# Substitutions in a minibinder against a two-component response regulator

A tryptophan sits on a helix of the target, a two-component response regulator transcriptional regulatory protein, in a site it shares with several arginines, a lysine and a methionine. What should a 66-residue minibinder offer such a surface?

The target sequence: MARIVLIEDSPTDRAVFTQWLRRAGHEVLEADNAEDGLQLVRDQVPQLVLMDVVLPGMSGFQATRAMARDAAIKHIPVIIVSTKAMETDKAWGLRQGAADYIVKPPREDELIARINELVA

The starting binder: MEITEEELEKVRKLYSDEELRRFIEIMEEDYPKIKTIEDFLKNESELDDDEIDLFKFYFAAKEILQ

Predicted structure:
């Protein structure tokens, strides 16, 4: 059981990921943009953030970097889940501070296992 | 560092100009001593494999946006 902030602008992906997370026993707080998502993270201090890269305004890379630079929340692991599949995208995400990078579409069991490993 | 026209076209298709500009900005913030290929070559031995790949992308992005 963990509190998870999901930052995802695709209504379909957001609904699917939220369903999977809740079925696994997690609490989910949703945002459809990075700015609102970061505010949720600061207010609620979740145990994990799921971060899409392609977001309106601030990108998920920028949001991940912003978390890494904020002393109050930099301890919270970020998993990036993104359609961007180049090796440079993964390297960049990890350099911004992400704990893991998953290329869309993930399998339900794979996503939940990686989350549970980080929040255990 | 050799960047093919095919590689540039793939980057153009996958990334918007705004995404490339933001990437360039952060790279230059994190690596202020490296802005040219000459700078990269002088410092290459101090970079890990991921950093080298990021610089290849950085120079491709700059080529696209010029």
């Amino acid at each position: 059981m963990a509190r998870i902030v999901l930052i995802e602008d695709s209504p379909t992906d957001r609904a699917v990921f939220t369903q999977w997370l809740r079925r696994a026993g997690h609490e989910v707080l949703e945002a459809d943009n990075a700015e609102d998502g970061l505010q949720l993270v600061r207010d609620q201090v979740p145990q994990l953030v799921l971060m899409d890269v392609v977001l309106p305004g601030m990108s998920g890379f920028q949001a991940t970097r912003a978390m890494a630079r904020d002393a109050a929340i930099k301890h919270i692991p970020v998993i990036i889940v993104s359609t961007k599949a180049m090796e440079t995208d993964k390297a960049w995400g990890l350099r911004q501070g992400a704990a893991d990078y998953i290329v869309k579409p993930p399998r339900e069991d794979e996503l939940i296992a990686r989350i549970n490993e980080l929040v255990a | 560092m050799e960047i093919t026209e095919e590689e540039l076209e793939k980057v153009r298709k996958l990334y918007s100009d705004e995404e490339l500009r933001r990437f360039i900005e952060i790279m230059e913030e994190d690596y202020p001593k490296i802005k040219t290929i000459e700078d990269f070559l002088k410092n290459e031995s101090e970079l890990d494999d991921d950093e080298i790949d990021l610089f290849k992308f950085y120079f491709a992005a700059k080529e696209i946006l010029q």

Every structure and every effect on binding here is computed by a predictive model, and none is measured. Each step makes one substitution in the parent sequence, meaning the best-ranked binder so far.

## Asparagine in place of Asp30

Asp30, on the binder's second helix, forms a salt bridge with the target's Arg65. Can a neutral amide of the same shape serve? Computed binding goes down, and the variant has no reliable placement on the target. The charge probably matters.

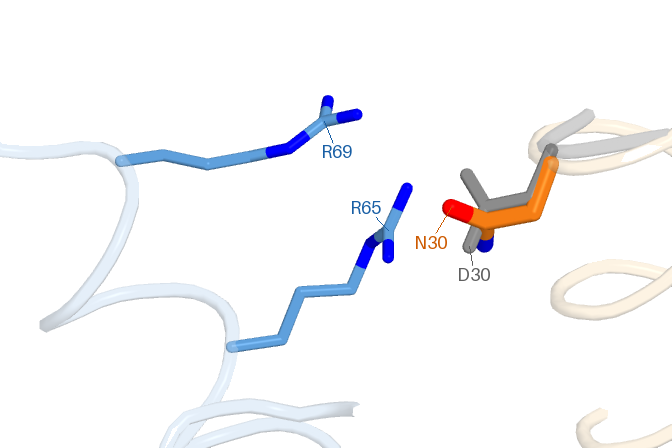
Asparagine (orange) in place of Asp30 (gray), overlaid on the parent's pose, with target Arg65 and Arg69 in blue. Dashes in these pictures mark polar contacts in a single prediction; a bond that most other predictions lack is treated as absent in the text.

## Glutamate in place of Asp30

What if the binder keeps the charge facing target Arg65 but carries it one carbon farther out? This too is predicted to impair binding, and the pose is uncertain. The salt bridge seems to need aspartate's short reach as well as its charge.

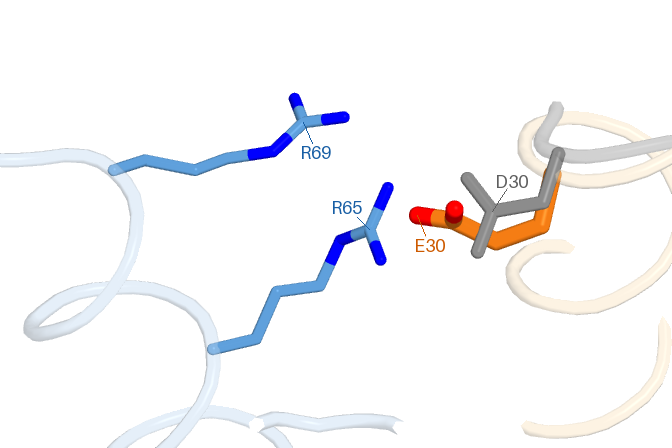
Glutamate in place of Asp30, overlaid on the parent's pose beside target Arg65 and Arg69.

## Lysine in place of Glu29

The neighbouring binder residue, Glu29, pairs with target Arg65 and Arg69. What does reversing its charge do? Computed binding falls, with no dependable docking. Lysine is probably repelled by the arginines.

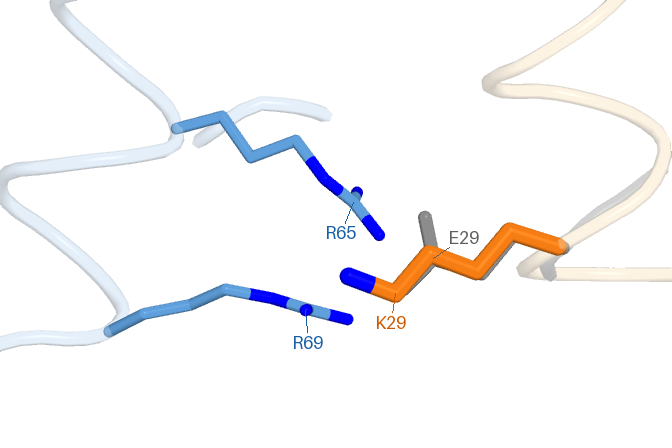
Lysine in place of Glu29, overlaid on the parent's pose beside target Arg65 and Arg69.

## Arginine in place of Glu19

Earlier in the same helix, binder Glu19 forms a salt bridge with Lys84 on a target loop. How does arginine fare there? It lowers computed binding and leaves the complex poorly defined, plausibly because like charges now meet.

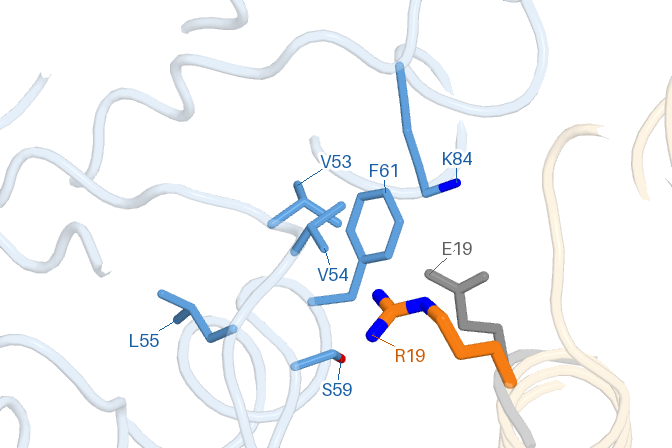
Arginine in place of Glu19, overlaid on the parent's pose near target Val54, Ser59 and Lys84.

## Glutamate in place of Arg22

Binder Arg22, also on the second helix, lies against target Gln62 and hydrogen-bonds to it. What happens with an acid here? Computed binding goes up sharply, and this variant becomes the parent sequence.

Glu22 still rests on Gln62 but hydrogen-bonds to target Ser59. Elsewhere, binder Tyr15 loses contact with target Met86, and binder Leu54 with target Ala91. A carboxylate readily accepts a bond from a serine hydroxyl, and it probably suits this positively charged site better than arginine does.

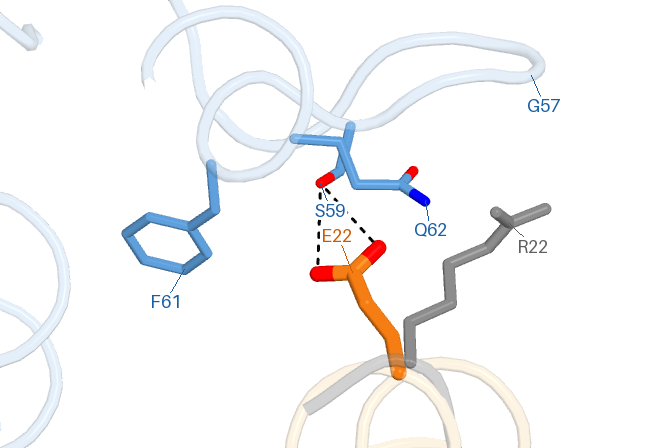
Glutamate in place of Arg22, with target Gly57, Ser59, Phe61 and Gln62.

## Methionine in place of Leu14

Leu14, on the binder's first helix, touches target Met86 and makes a backbone hydrogen bond to target Lys84. Does a longer, unbranched side chain help? Predicted binding declines. Both interactions persist, so the contacts do not explain the loss.

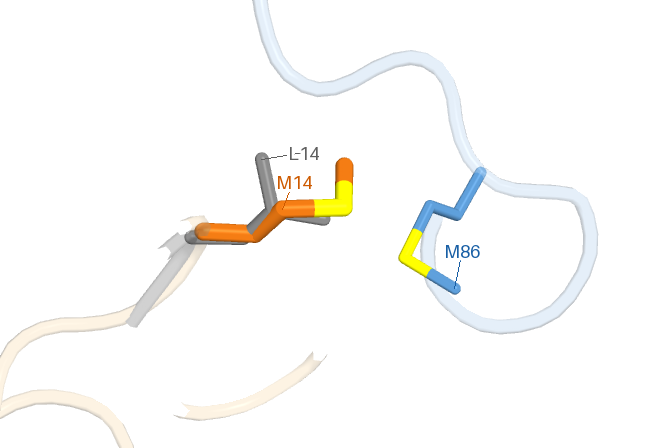
Methionine in place of Leu14, with target Met86.

## Lysine in place of Glu29, alongside Glu22

Binder Glu29 still bridges to target Arg65 and Arg69. With another acid now on its helix, can it become lysine? Computed binding drops steeply, and no trustworthy pose emerges. An acid elsewhere apparently cannot make up for this local pairing.

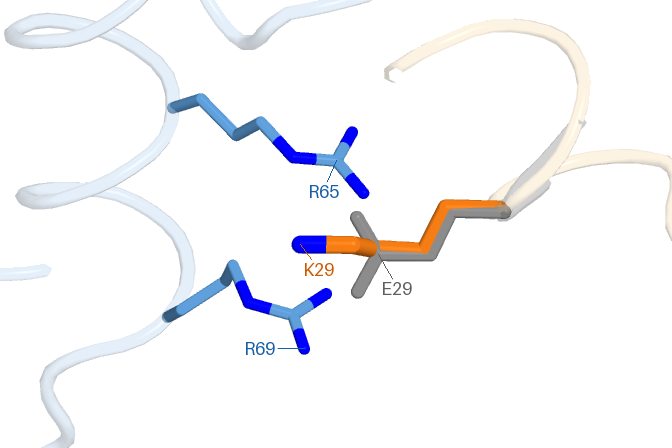
Lysine in place of Glu29, overlaid on the Glu22 parent's pose beside target Arg65 and Arg69.

## Leucine in place of Phe23

Phe23, on the binder's second helix, leans on the target's tryptophan, Trp92. Is a smaller hydrophobic residue enough? The substitution is predicted to impair binding greatly. Leucine still reaches Trp92, while target Arg95 loses its salt bridge with binder Asp48 and gains a hydrogen bond from binder Tyr31. The broad aromatic ring may seat the binder in a way leucine cannot.

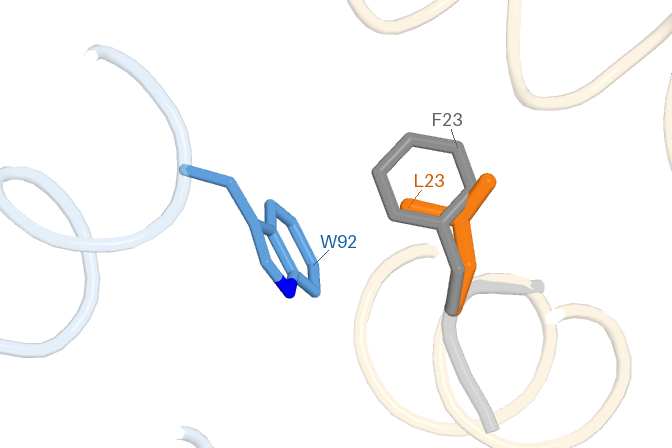
Leucine in place of Phe23, with target Trp92.

## Leucine in place of Glu22

Binder Glu22 bonds to target Ser59 and rests on Gln62. What if it becomes nonpolar? Computed binding goes far down. Leucine keeps the Gln62 contact but has neither the charge nor the hydrogen bond, suggesting that packing alone is insufficient.

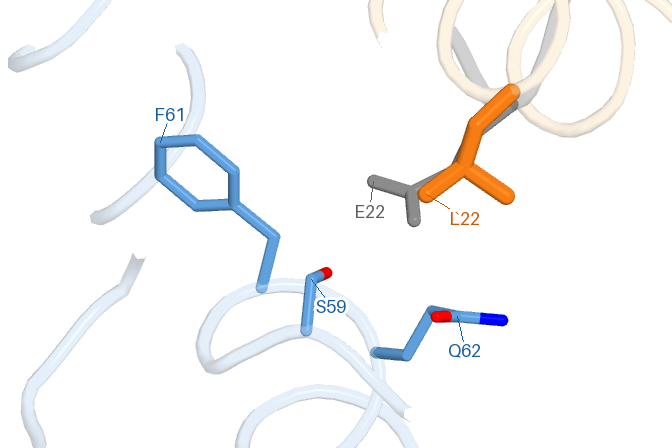
Leucine in place of Glu22, with target Ser59, Phe61 and Gln62.

## Isoleucine in place of Glu19

Could a branched hydrocarbon replace the binder acid that pairs with target Lys84? The predicted loss of binding is large. Ile19 only grazes target Ser59, and although binder Tyr15 regains target Met86, the missing salt bridge likely counts for more.

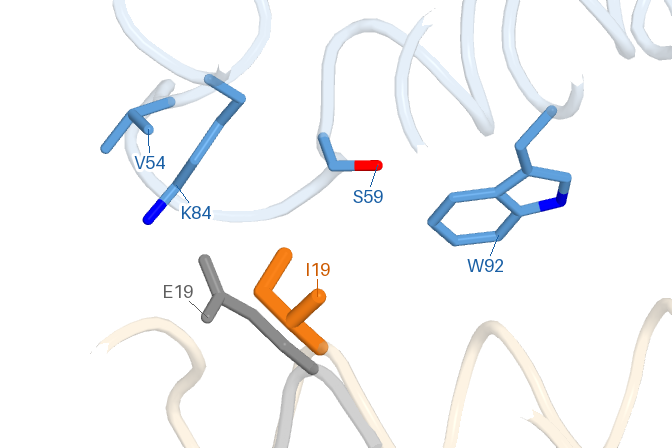
Isoleucine in place of Glu19, with target Val54, Ser59, Lys84 and Trp92.

## Methionine in place of Leu54

Leu54, on the binder's fourth helix, sits against target Trp92 and Arg95. How does a more flexible chain do? Computed binding falls markedly. Methionine touches the same residues, while binder Asp50 parts from target Ala91. These contacts explain little, though holding a flexible chain still may carry a cost.

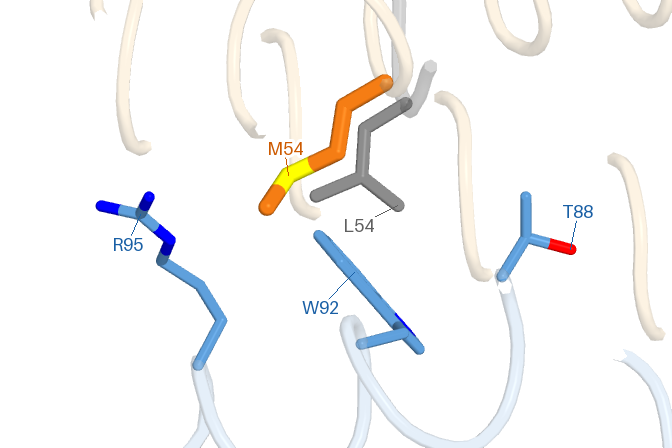
Methionine in place of Leu54, with target Thr88, Trp92 and Arg95.

## Arginine in place of Glu19, alongside Glu22

With Glu22 one turn away, can binder Glu19, the partner of target Lys84, become arginine? Binding is predicted to suffer badly, and the binder's placement is unsure. As with isoleucine, the likely cause is the loss of the acid facing Lys84, here with repulsion added.

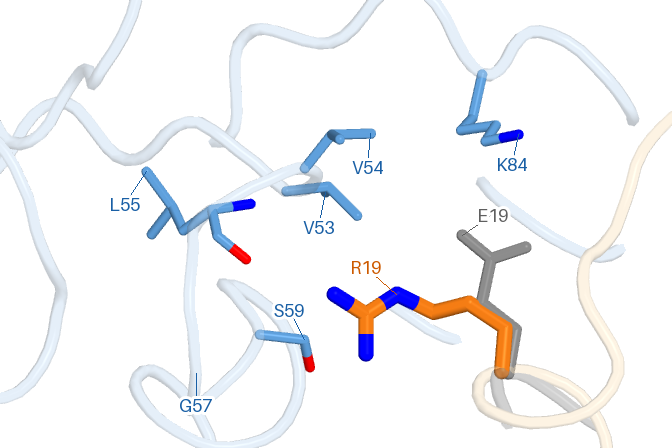
Arginine in place of Glu19, with target Val54, Gly57, Ser59 and Lys84.

## Glutamine in place of Glu22

What if the binder residue meeting target Ser59 and Gln62 stays polar but sheds its charge? Computed binding goes down, though less than with leucine. Gln22 hydrogen-bonds to both residues and still lies against Gln62, so glutamate's charge appears to contribute something beyond hydrogen bonding.

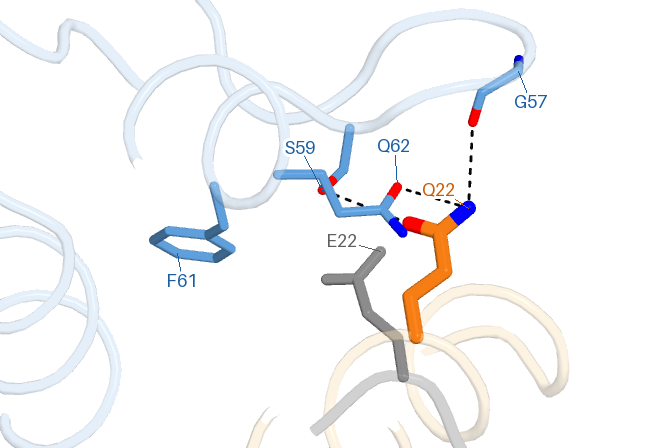
Glutamine in place of Glu22, with target Gly57, Ser59, Phe61 and Gln62.

## Phenylalanine in place of Lys10

Lys10, on the binder's first helix, lies along target Met86. Does an aromatic ring make a better neighbour for methionine? It reduces computed binding. Phe10 keeps the contact and binder Tyr31 gains a hydrogen bond to target Arg95, but binder Leu14 loses its backbone bond to target Lys84. The ring may nudge the helix out of position.

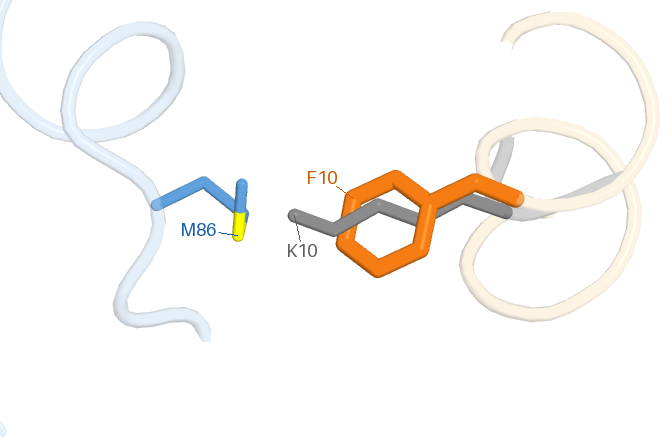
Phenylalanine in place of Lys10, with target Met86.

## Tyrosine in place of Glu7

Glu7, a turn earlier on that binder helix, has no consistent contact with the target. Does tyrosine there make a difference? It is predicted to improve binding, and joins Glu22 in the parent sequence. Tyr7 brushes target Met86 and Thr88, and binder Tyr15 settles back against Met86. Extra cover around the methionine may help, though such light contacts are thin evidence.

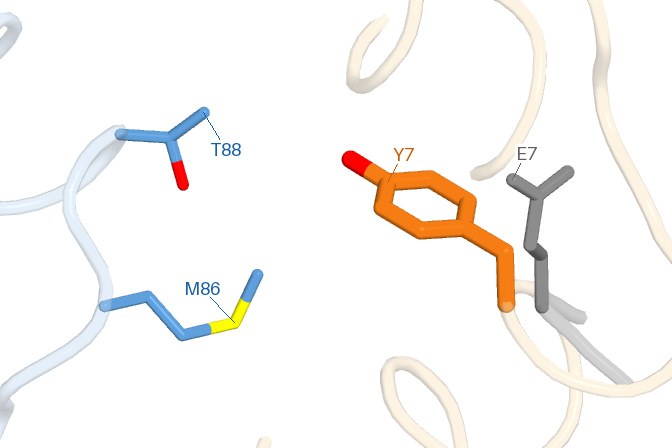
Tyrosine in place of Glu7, with target Met86 and Thr88.

## Lysine in place of Glu22

Can an amine take over from the binder carboxylate beside target Ser59 and Gln62? Computed binding plunges. Lys22 still touches Gln62 but bonds to the backbone of target Gly57 instead of Ser59. Taken with arginine, this suggests that positive charge is poorly suited here even when it finds a hydrogen bond.

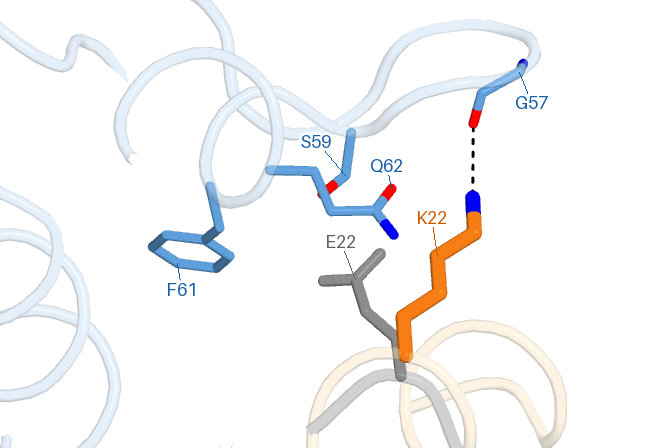
Lysine in place of Glu22, with target Gly57, Ser59, Phe61 and Gln62.

## Phenylalanine in place of Leu54

Binder Leu54 contacts target Trp92 and Arg95. What does a larger, rigid side chain do? Computed binding goes up, and the substitution is kept. Phe54 retains both contacts and also reaches target Thr88 and Ala91. A flat ring probably covers this helix face more fully than leucine or methionine can.

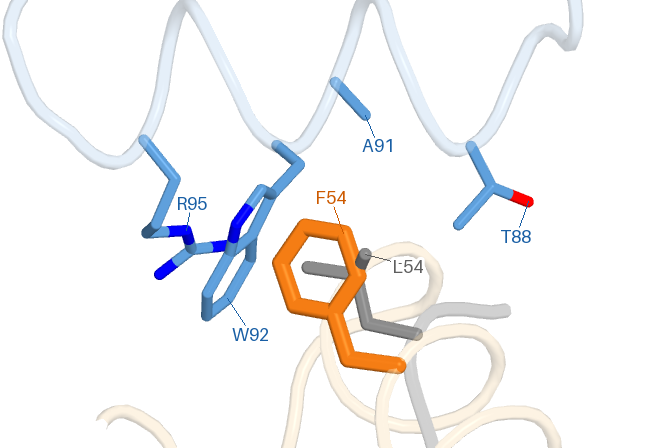
Phenylalanine in place of Leu54, with target Thr88, Ala91, Trp92 and Arg95.

## What this target wants from a binder

The best-ranked variant carries Tyr7, Glu22 and Phe54, and its computed binding is far above that of the start: MEITEEYLEKVRKLYSDEELREFIEIMEEDYPKIKTIEDFLKNESELDDDEIDFFKFYFAAKEILQ

Its interface is predicted with confidence.

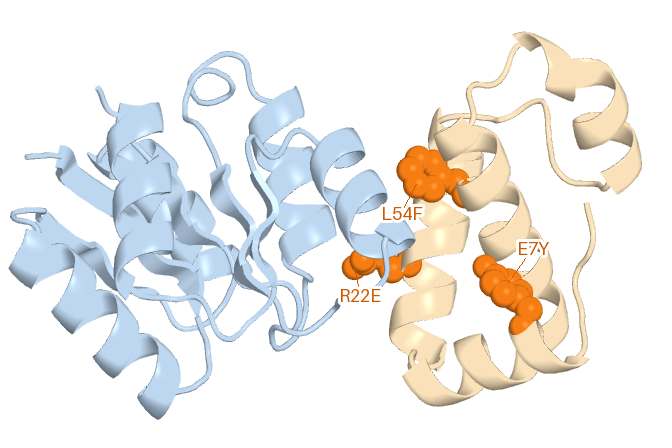
The final complex, with the target pale blue, the binder pale orange and the side chains that differ from the start as orange spheres.

The predictions favor a hydrophobic centre surrounded by acids. Binder Phe23, Ile26, Met27 and Phe54 gather on target Trp92, with phenylalanine preferred over the aliphatic residues tried at 23 and 54.

Around that centre, they favor binder Glu19 facing target Lys84, binder Glu29 facing Arg65 and Arg69, and the short binder Asp30 facing Arg65. At binder position 22, glutamate ranks highest, combining negative charge with a hydrogen bond to target Ser59. Binder Asp48 and Glu51 pair with target Arg95, although no step tests them.

Near target Met86, the predictions favor keeping binder Lys10 and Leu14 and placing tyrosine at 7, even though it holds no firm contact in the final model. They weigh against positive charge at binder positions 19, 22 and 29, against removing the charge at 19, 22 or 30, and against methionine at 14 or 54.